# Design review: a minibinder for the DUF2922 domain-containing protein of Phascolarctobacterium

Target sequence: MEKTLQLVFKNAAGSTKIITISNPKENLSKAETDEAMQKIVAANVFNTLGGDLVQAVEARVVNRNVQVLA

Starting binder sequence: SPFKIVLDDDGNPILVPDGEKFDIKEAHDALFNQREKFIELVKRYRKDPEKREFAEILVKIAIAFYELSGISPEEFKKRLQ

Folding the sequences together gives this model.
């Protein structure tokens, strides 16, 4: 099973931008991801065509399973 | 922010001003899959007066990402010394 964490942001133009983290630790809380995303907004190191990342929208864990049909 | 993260020819992450498009996958790849190169880059930038402040911003972002991955921020900081 492959897990990724998606940190979902909006830039100043209102476009959605997603930062993906591979192999997130188990049992991440909303508080932990909220804190990390606020640090990312405050550090302001990601530039986009629509401006800076200005809003943390949500964090979500995406699980990917692949089943080979035999 | 007036800059973006891109990889140089050696795969090291750099921040450049006024990027037209940001490739978040390449930034992620540098932080997690090219960690030794990323650490070397930060060490080099800390010694350069013009890039020192930028190096500290990179450290803050890397710590935030590593905490979400269960990677010890203390171990990362120790390797930067």
């Amino acid at each position: 099973m492959e897990k990724t964490l998606q940190l979902v942001f909006k830039n100043a133009a209102g476009s959605t931008k997603i930062i993906t983290i591979s192999n997130p630790k188990e049992n991440l809380s909303k508080a932990e991801t909220d804190e990390a995303m606020q640090k990312i907004v405050a550090a302001n190191v990601f530039n986009t065509l629509g401006g800076d990342l200005v809003q943390a929208v949500e964090a979500r864990v995406v699980n990917r399973n692949v089943q080979v049909l035999a | 922010s007036p800059f973006k993260i891109v990889l140089d020819d050696d795969g090291n992450p750099i921040l450049v001003p006024d990027g037209e498009k940001f490739d978040i996958k390449e930034a992620h790849d540098a932080l997690f899959n090219q960690r030794e190169k990323f650490i070397e880059l930060v060490k080099r930038y800390r010694k350069d007066p013009e890039k020192r402040e930028f190096a500290e911003i990179l450290v803050k972002i890397a710590i935030a990402f590593y905490e979400l991955s269960g990677i010890s921020p203390e171990e990362f900081k120790k390797r930067l010394q």

Every structure and outcome in this review is a computed prediction rather than a measurement.

## Ser1Gly

Think of Ser1Gly as a neutral swap for predicted binding. The binder's first residue lies in a loop and makes no lasting contact with the target as either serine or glycine. The starting design remains the incumbent.

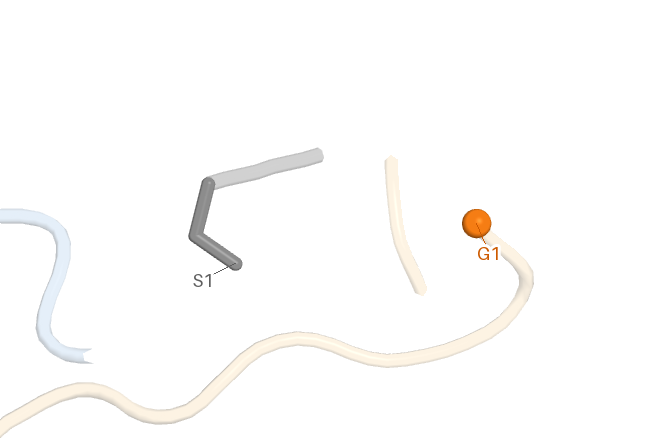
Ser1Gly, with the old binder laid onto the new pose, the old side chain gray and the new one orange; target residues, blue in close-ups, are too distant to appear. These views use one predicted model apiece and draw its polar contacts as dashes; the text goes by what most predictions agree on, which may be fewer bonds.

## Phe3Tyr and Ile57Asn

After Phe3Tyr and Ile57Asn, the binder is predicted to bind much more tightly. Position 3, on its first strand, has no stable target contact before or after. On helix 3, Ile57 rests against target Val45, whereas Asn57 lies against target Ala43 and hydrogen bonds to its backbone. Binder Leu58 now takes up contact with Val45.

The amide thus adds a directional bond while the hydrophobic valine stays covered. That plausibly explains the gain, although neither swap is tested alone. Both are carried forward.

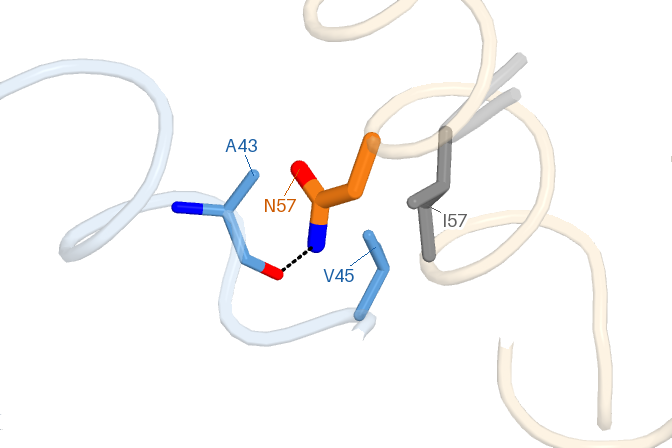
Ile57Asn beside target Ala43 and Val45.

## His28Leu and Glu67Phe

Relative to the incumbent, His28Leu with Glu67Phe is predicted to be highly detrimental to binding. His28, on binder helix 1, lies against target Ile21 and Ser22, while Glu67, on helix 3, only grazes target Lys25 and Lys39.

The candidate cannot be placed reliably on the target, so its new contacts are unknown. Leucine gives up histidine's ability to hydrogen bond, and phenylalanine removes a negative charge near two lysines. Either could matter, and neither is kept.

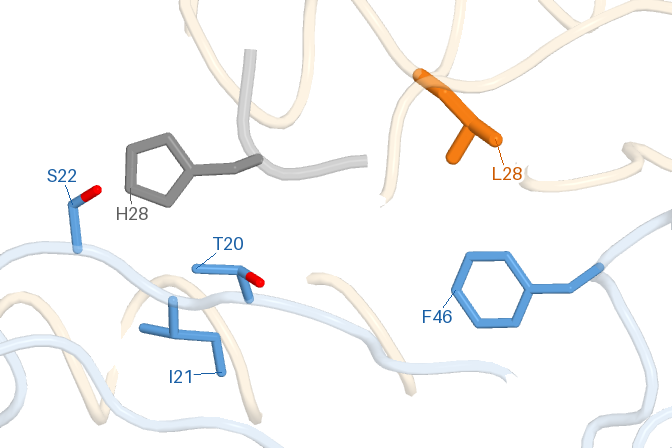
His28Leu, laid onto the incumbent's pose, with target Thr20, Ile21, Ser22 and Phe46.

## Phe54Ile and Leu68Lys

With the incumbent as the baseline, Phe54Ile with Leu68Lys sharply lowers predicted affinity. Both positions lie on binder helix 3. Phe54 contacts target Val45, while Leu68 nestles among target Leu5, Ile21, Leu28, Thr33 and Ala36 and shares a backbone hydrogen bond with target Lys25.

No dependable binding arrangement emerges. Putting a charge into that largely nonpolar pocket is a likely cause, but this pair cannot separate it from the loss of the aromatic ring. The incumbent stands.

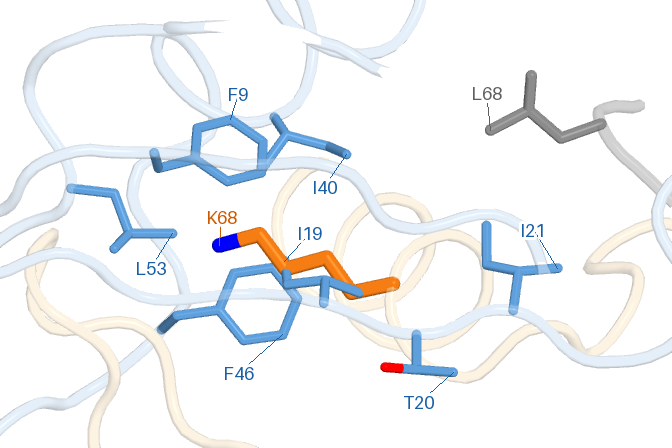
Leu68Lys, laid onto the incumbent's pose, with target residues including Ile19, Ile21, Ile40 and Phe46.

## Asp9Asn

Think of Asp9Asn as making little difference to predicted binding. Asp9, in a binder loop, just brushes target Lys17, and asparagine has no persistent partner. The charge seems to contribute little, and the swap is not kept.

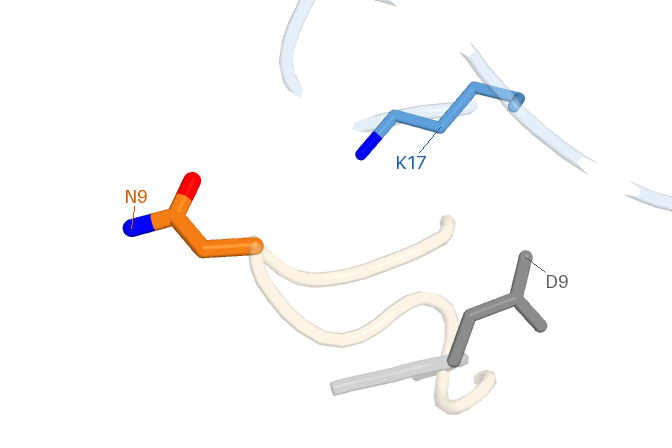
Asp9Asn near target Lys17, with the old binder laid onto the new pose.

## Ile61Val

After Ile61Val, the binder is expected to bind more tightly. Ile61, on helix 3, touches target Ile40, Ala43, Val45 and Phe46. Valine, one carbon smaller, lets go of Ala43 and keeps the rest of this hydrophobic patch. It may fit more comfortably, but the contacts alone do not explain the gain. Val61 joins the incumbent.

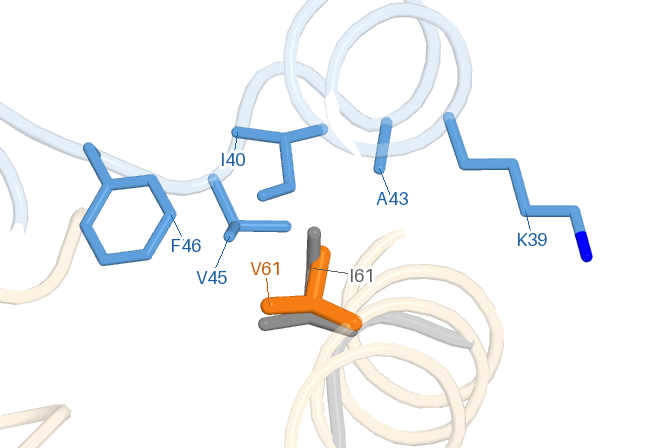
Ile61Val among target Lys39, Ile40, Ala43, Val45 and Phe46.

## Val61Met

Relative to the incumbent, Val61Met is predicted to be neutral for binding. Methionine keeps target Val45 and Phe46 but loses Ile40. Further along the helix, binder Ala64 gains contact with target Ala36 and Lys39, and binder Glu67 forms a salt bridge with that lysine.

These changes may offset one another. Because the longer, flexible methionine does about as well, small size alone is unlikely to explain valine's advantage over isoleucine. Val61 stays.

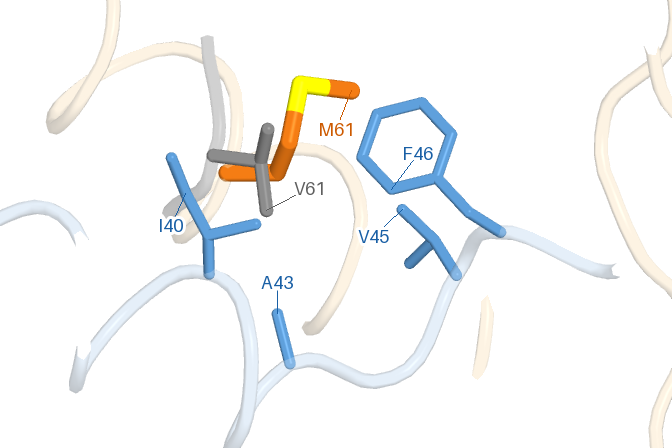
Val61Met with target Ile40, Ala43, Val45 and Phe46.

## Asn57Trp

Against the incumbent, Asn57Trp greatly lowers predicted affinity. Tryptophan lies against target Ala42 and Ala43, but asparagine's hydrogen bond to the Ala43 backbone disappears. A bulky ring is apparently a poor substitute for a small, well-placed polar group, a reading that also fits the weaker showing of the starting design with Ile57. Asn57 is retained.

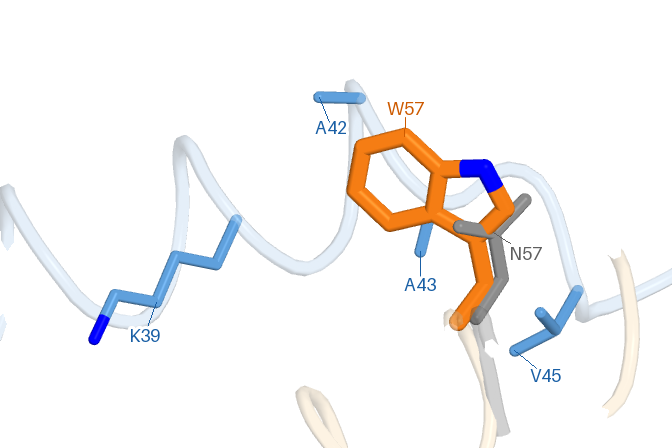
Asn57Trp with target Lys39, Ala42, Ala43 and Val45.

## Ala27Leu

Think of Ala27Leu as an upgrade to predicted binding. This position on binder helix 1 contacts target Phe46 both before and after. With the partner unchanged, the likely benefit is that leucine covers more of the aromatic ring than alanine's methyl group can. Leu27 is carried forward.

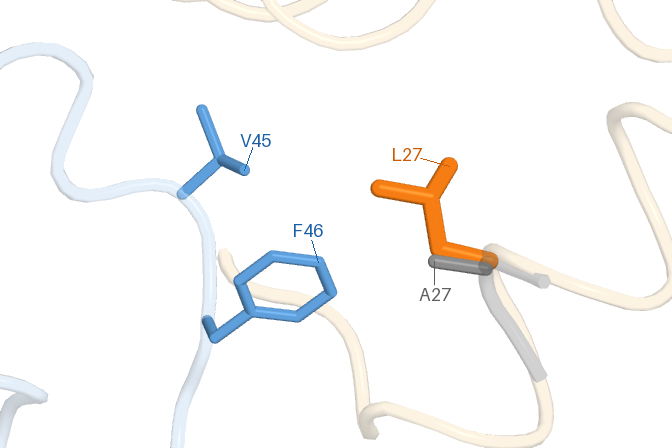
Ala27Leu beside target Val45 and Phe46.

## Leu27Arg

After Leu27Arg, the binder is predicted to bind more loosely. Arginine loses the contact with target Phe46 and finds no stable replacement, although binder His28 gains contact with target Ile21. Taken together, alanine, leucine and arginine suggest that this position rewards nonpolar coverage of Phe46 rather than length alone. Leu27 stays.

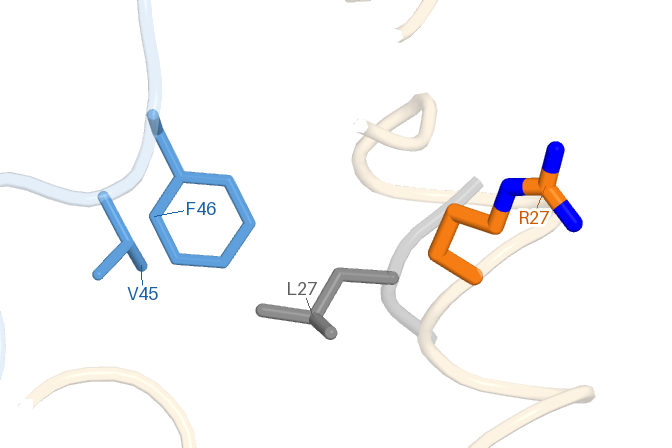
Leu27Arg beside target Val45 and Phe46.

## Ala64Phe

Relative to the incumbent, Ala64Phe is expected to be strongly detrimental to binding. Ala64, on binder helix 3, only skims target Ala36. Phenylalanine presses against target Ala36 and Lys39, but binder Phe65 loses target Ile40, and binder Leu68 loses target Thr33 and Ala36.

The ring probably acts as a wedge, making its own contacts at the expense of its neighbors'. Ala64 is retained.

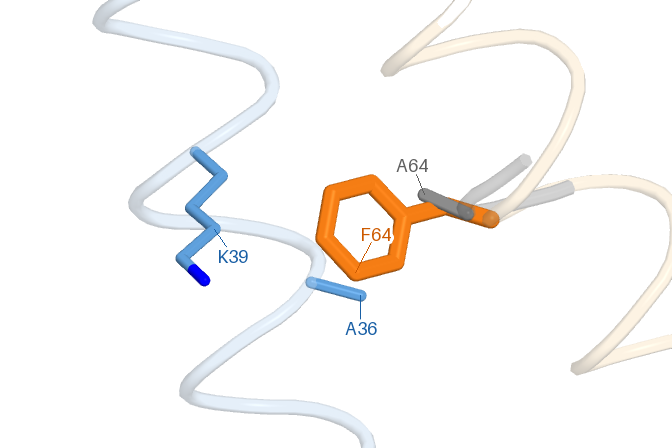
Ala64Phe with target Ala36 and Lys39.

## Phe22Ile

With the incumbent as the reference, Phe22Ile keeps predicted affinity near baseline. This binder loop residue hydrogen bonds to target Val45 and Asn47, backbone to backbone, and those bonds survive the change of side chain.

Isoleucine adds packing against target Val45 and Phe46, and binder Lys21 gains a hydrogen bond to the backbone of target Asn44. However, binder Val61 loses Val45. The trade appears even, and Phe22 stays.

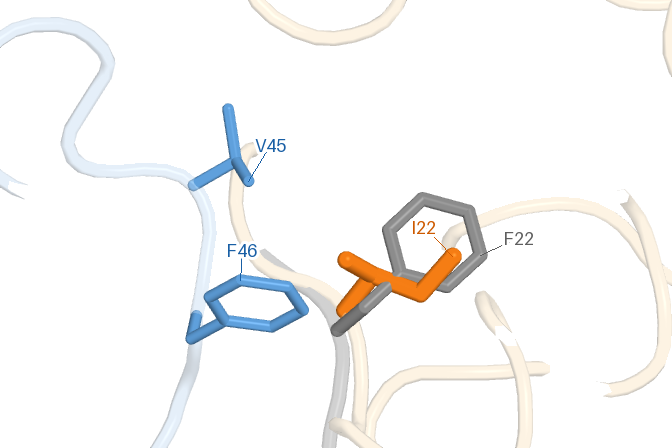
Phe22Ile beside target Val45 and Phe46.

## Phe65Leu and Ser69Arg

Think of Phe65Leu with Ser69Arg as a downgrade to predicted binding. On binder helix 3, Phe65 spans target Ile19, Ile21 and Ile40, whereas leucine reaches only Ile21. Ser69 sits lightly along the target stretch from Ile21 to Lys25; arginine contacts Ile21 and hydrogen bonds to the Ser22 backbone. Binder Ile14 also picks up target Leu49.

Reduced hydrophobic coverage may outweigh these additions, but arginine could carry a cost of its own. Neither swap is kept.

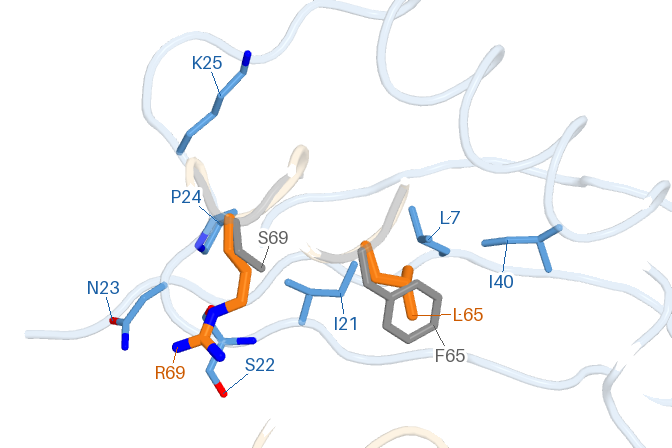
Ser69Arg and Phe65Leu with target Leu7, Ile21 through Lys25, and Ile40.

## Ile24Ala

After Ile24Ala, the binder is expected to bind about as before. Alanine at this helix 1 position still reaches target Ile19 and Phe46. Nearby, binder His28 moves its hydrogen bond from the backbone of target Thr20 to that of Ser22 and gains contact with Ile21. That adjustment may compensate for the smaller side chain. The incumbent keeps Ile24.

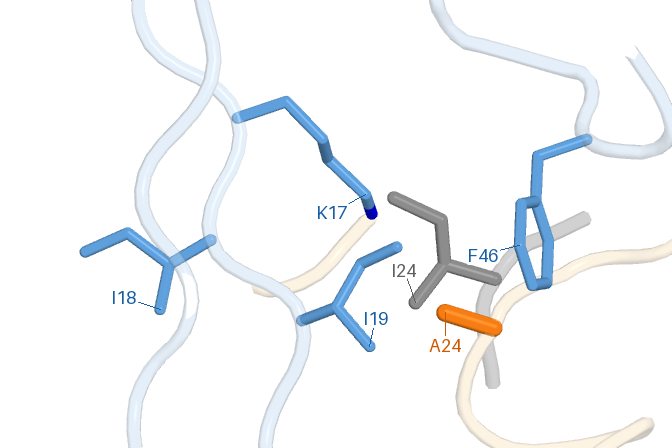
Ile24Ala with target Lys17, Ile18, Ile19 and Phe46.

## Val61Tyr and Leu68Ser

Relative to the incumbent, Val61Tyr with Leu68Ser is predicted to be very harmful to binding. Tyrosine retains target Val45 and Phe46 and adds Ile40, which Val61 does not steadily contact in the current incumbent. Serine keeps the backbone bond to target Lys25 but loses all of leucine's pocket contacts. The binder shifts, and its Phe65 comes away from target Ile19 and Ile40.

An emptied pocket, crowding by tyrosine, or both could be responsible. The incumbent stands.

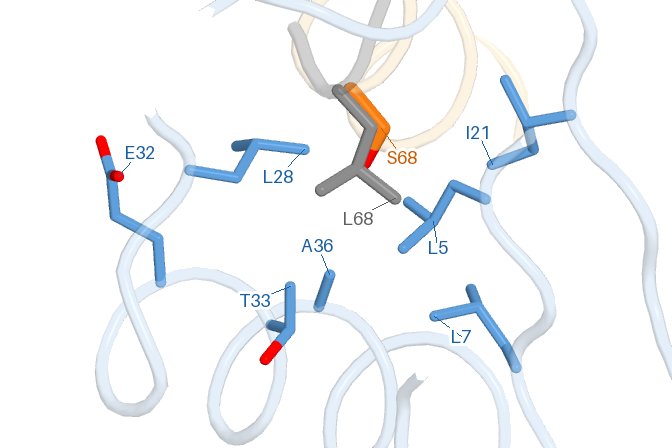
Leu68Ser with target residues including Leu5, Ile21, Leu28, Thr33 and Ala36.

## Ser69Trp

With the incumbent as the baseline, Ser69Trp lowers predicted affinity. Where serine makes only glancing contact, tryptophan leans on target Ile21 and hydrogen bonds to the Ser22 backbone, as arginine does. Binder His28 also gains Ile21, and binder Glu67 forms a salt bridge with target Lys39, but binder Leu68 loses target Thr33.

Bulk at position 69 may disturb the seating of Leu68, though the contacts give only limited support for this. Ser69 stays.

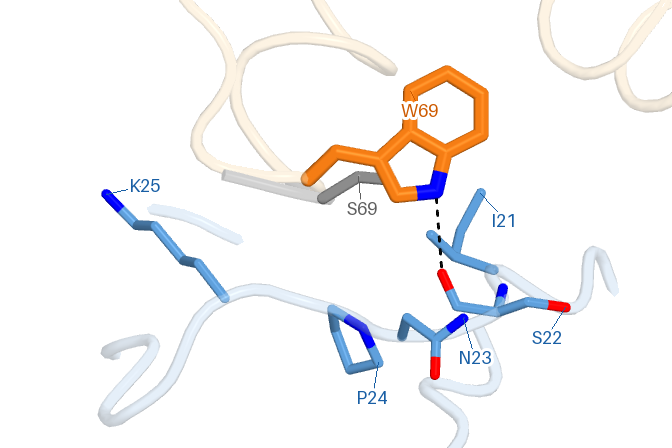
Ser69Trp along target Ile21, Ser22, Asn23, Pro24 and Lys25.

## Leu68Lys

Think of Leu68Lys as a major downgrade to predicted binding. Leucine occupies the pocket formed by target Leu5, Ile21, Leu28, Thr33 and Ala36; with lysine, the binder has no reliable placement. The probable cause is the cost of burying a charge among mostly nonpolar groups.

This swap alone is enough to produce a loss like that of its pairing with Phe54Ile, whose own effect remains unknown. Leu68 is retained.

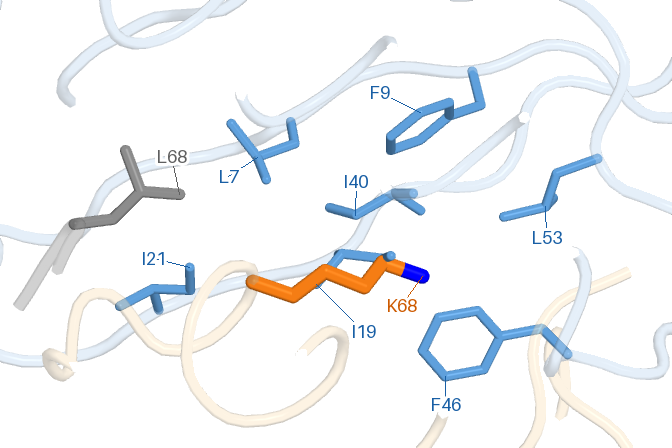
Leu68Lys, laid onto the incumbent's pose, with target residues including Leu7, Ile19, Ile21 and Ile40.

## The final design: Phe3Tyr, Ala27Leu, Ile57Asn and Ile61Val

The best design overall is the incumbent established by Ala27Leu, which also carries Phe3Tyr, Ile57Asn and Ile61Val. It is predicted to bind far better than the start, and its interface is modelled with confidence.

Final binder sequence: SPYKIVLDDDGNPILVPDGEKFDIKELHDALFNQREKFIELVKRYRKDPEKREFAENLVKVAIAFYELSGISPEEFKKRLQ

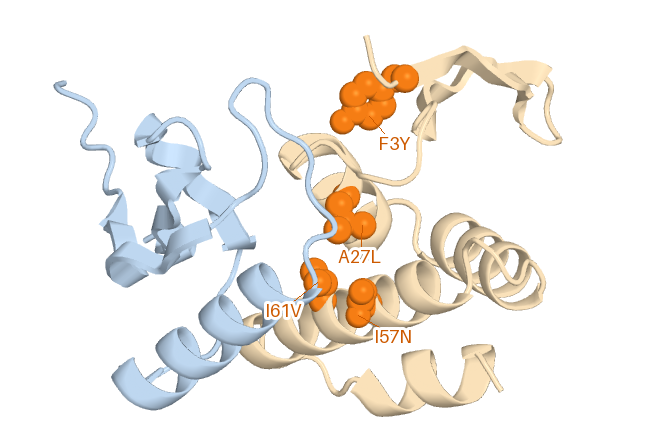
The final complex, with the target pale blue, the binder pale orange and the side chains that differ from the start as orange spheres.

## What this target wants from a binder

The predictions favor hydrophobic coverage of two neighboring regions. In one, binder Leu68 fills the pocket lined by target Leu5, Ile21, Leu28, Thr33 and Ala36, while binder Phe65 bridges target Ile19, Ile21 and Ile40. The evidence for leucine is firmer, since Phe65 is changed only in a pair. The other region is the target loop bearing Val45 and Phe46, covered by binder Ile24, Leu27, Phe54, Leu58 and Val61. Here leucine is preferred at 27, valine or methionine suits 61, and 24 tolerates alanine.

Around these regions, the favored design hydrogen bonds to the target's backbone: binder Asn57 to Ala43, binder His28 to Thr20, the main chain of binder residue 22 to Val45 and Asn47, and that of residue 68 to Lys25. A compact polar side chain appears best at 57. Binder Lys21 adds a hydrogen bond to target Asn44 and a salt bridge to target Asp52, though no swap tests their value.

The predictions argue against positive charge at binder positions 27 and 68, large aromatic rings at 57, 64 and 69, and combining His28Leu with Glu67Phe. They favor keeping Ala64 and Ser69 small, probably because extra contacts there come at the expense of the fit of Leu68.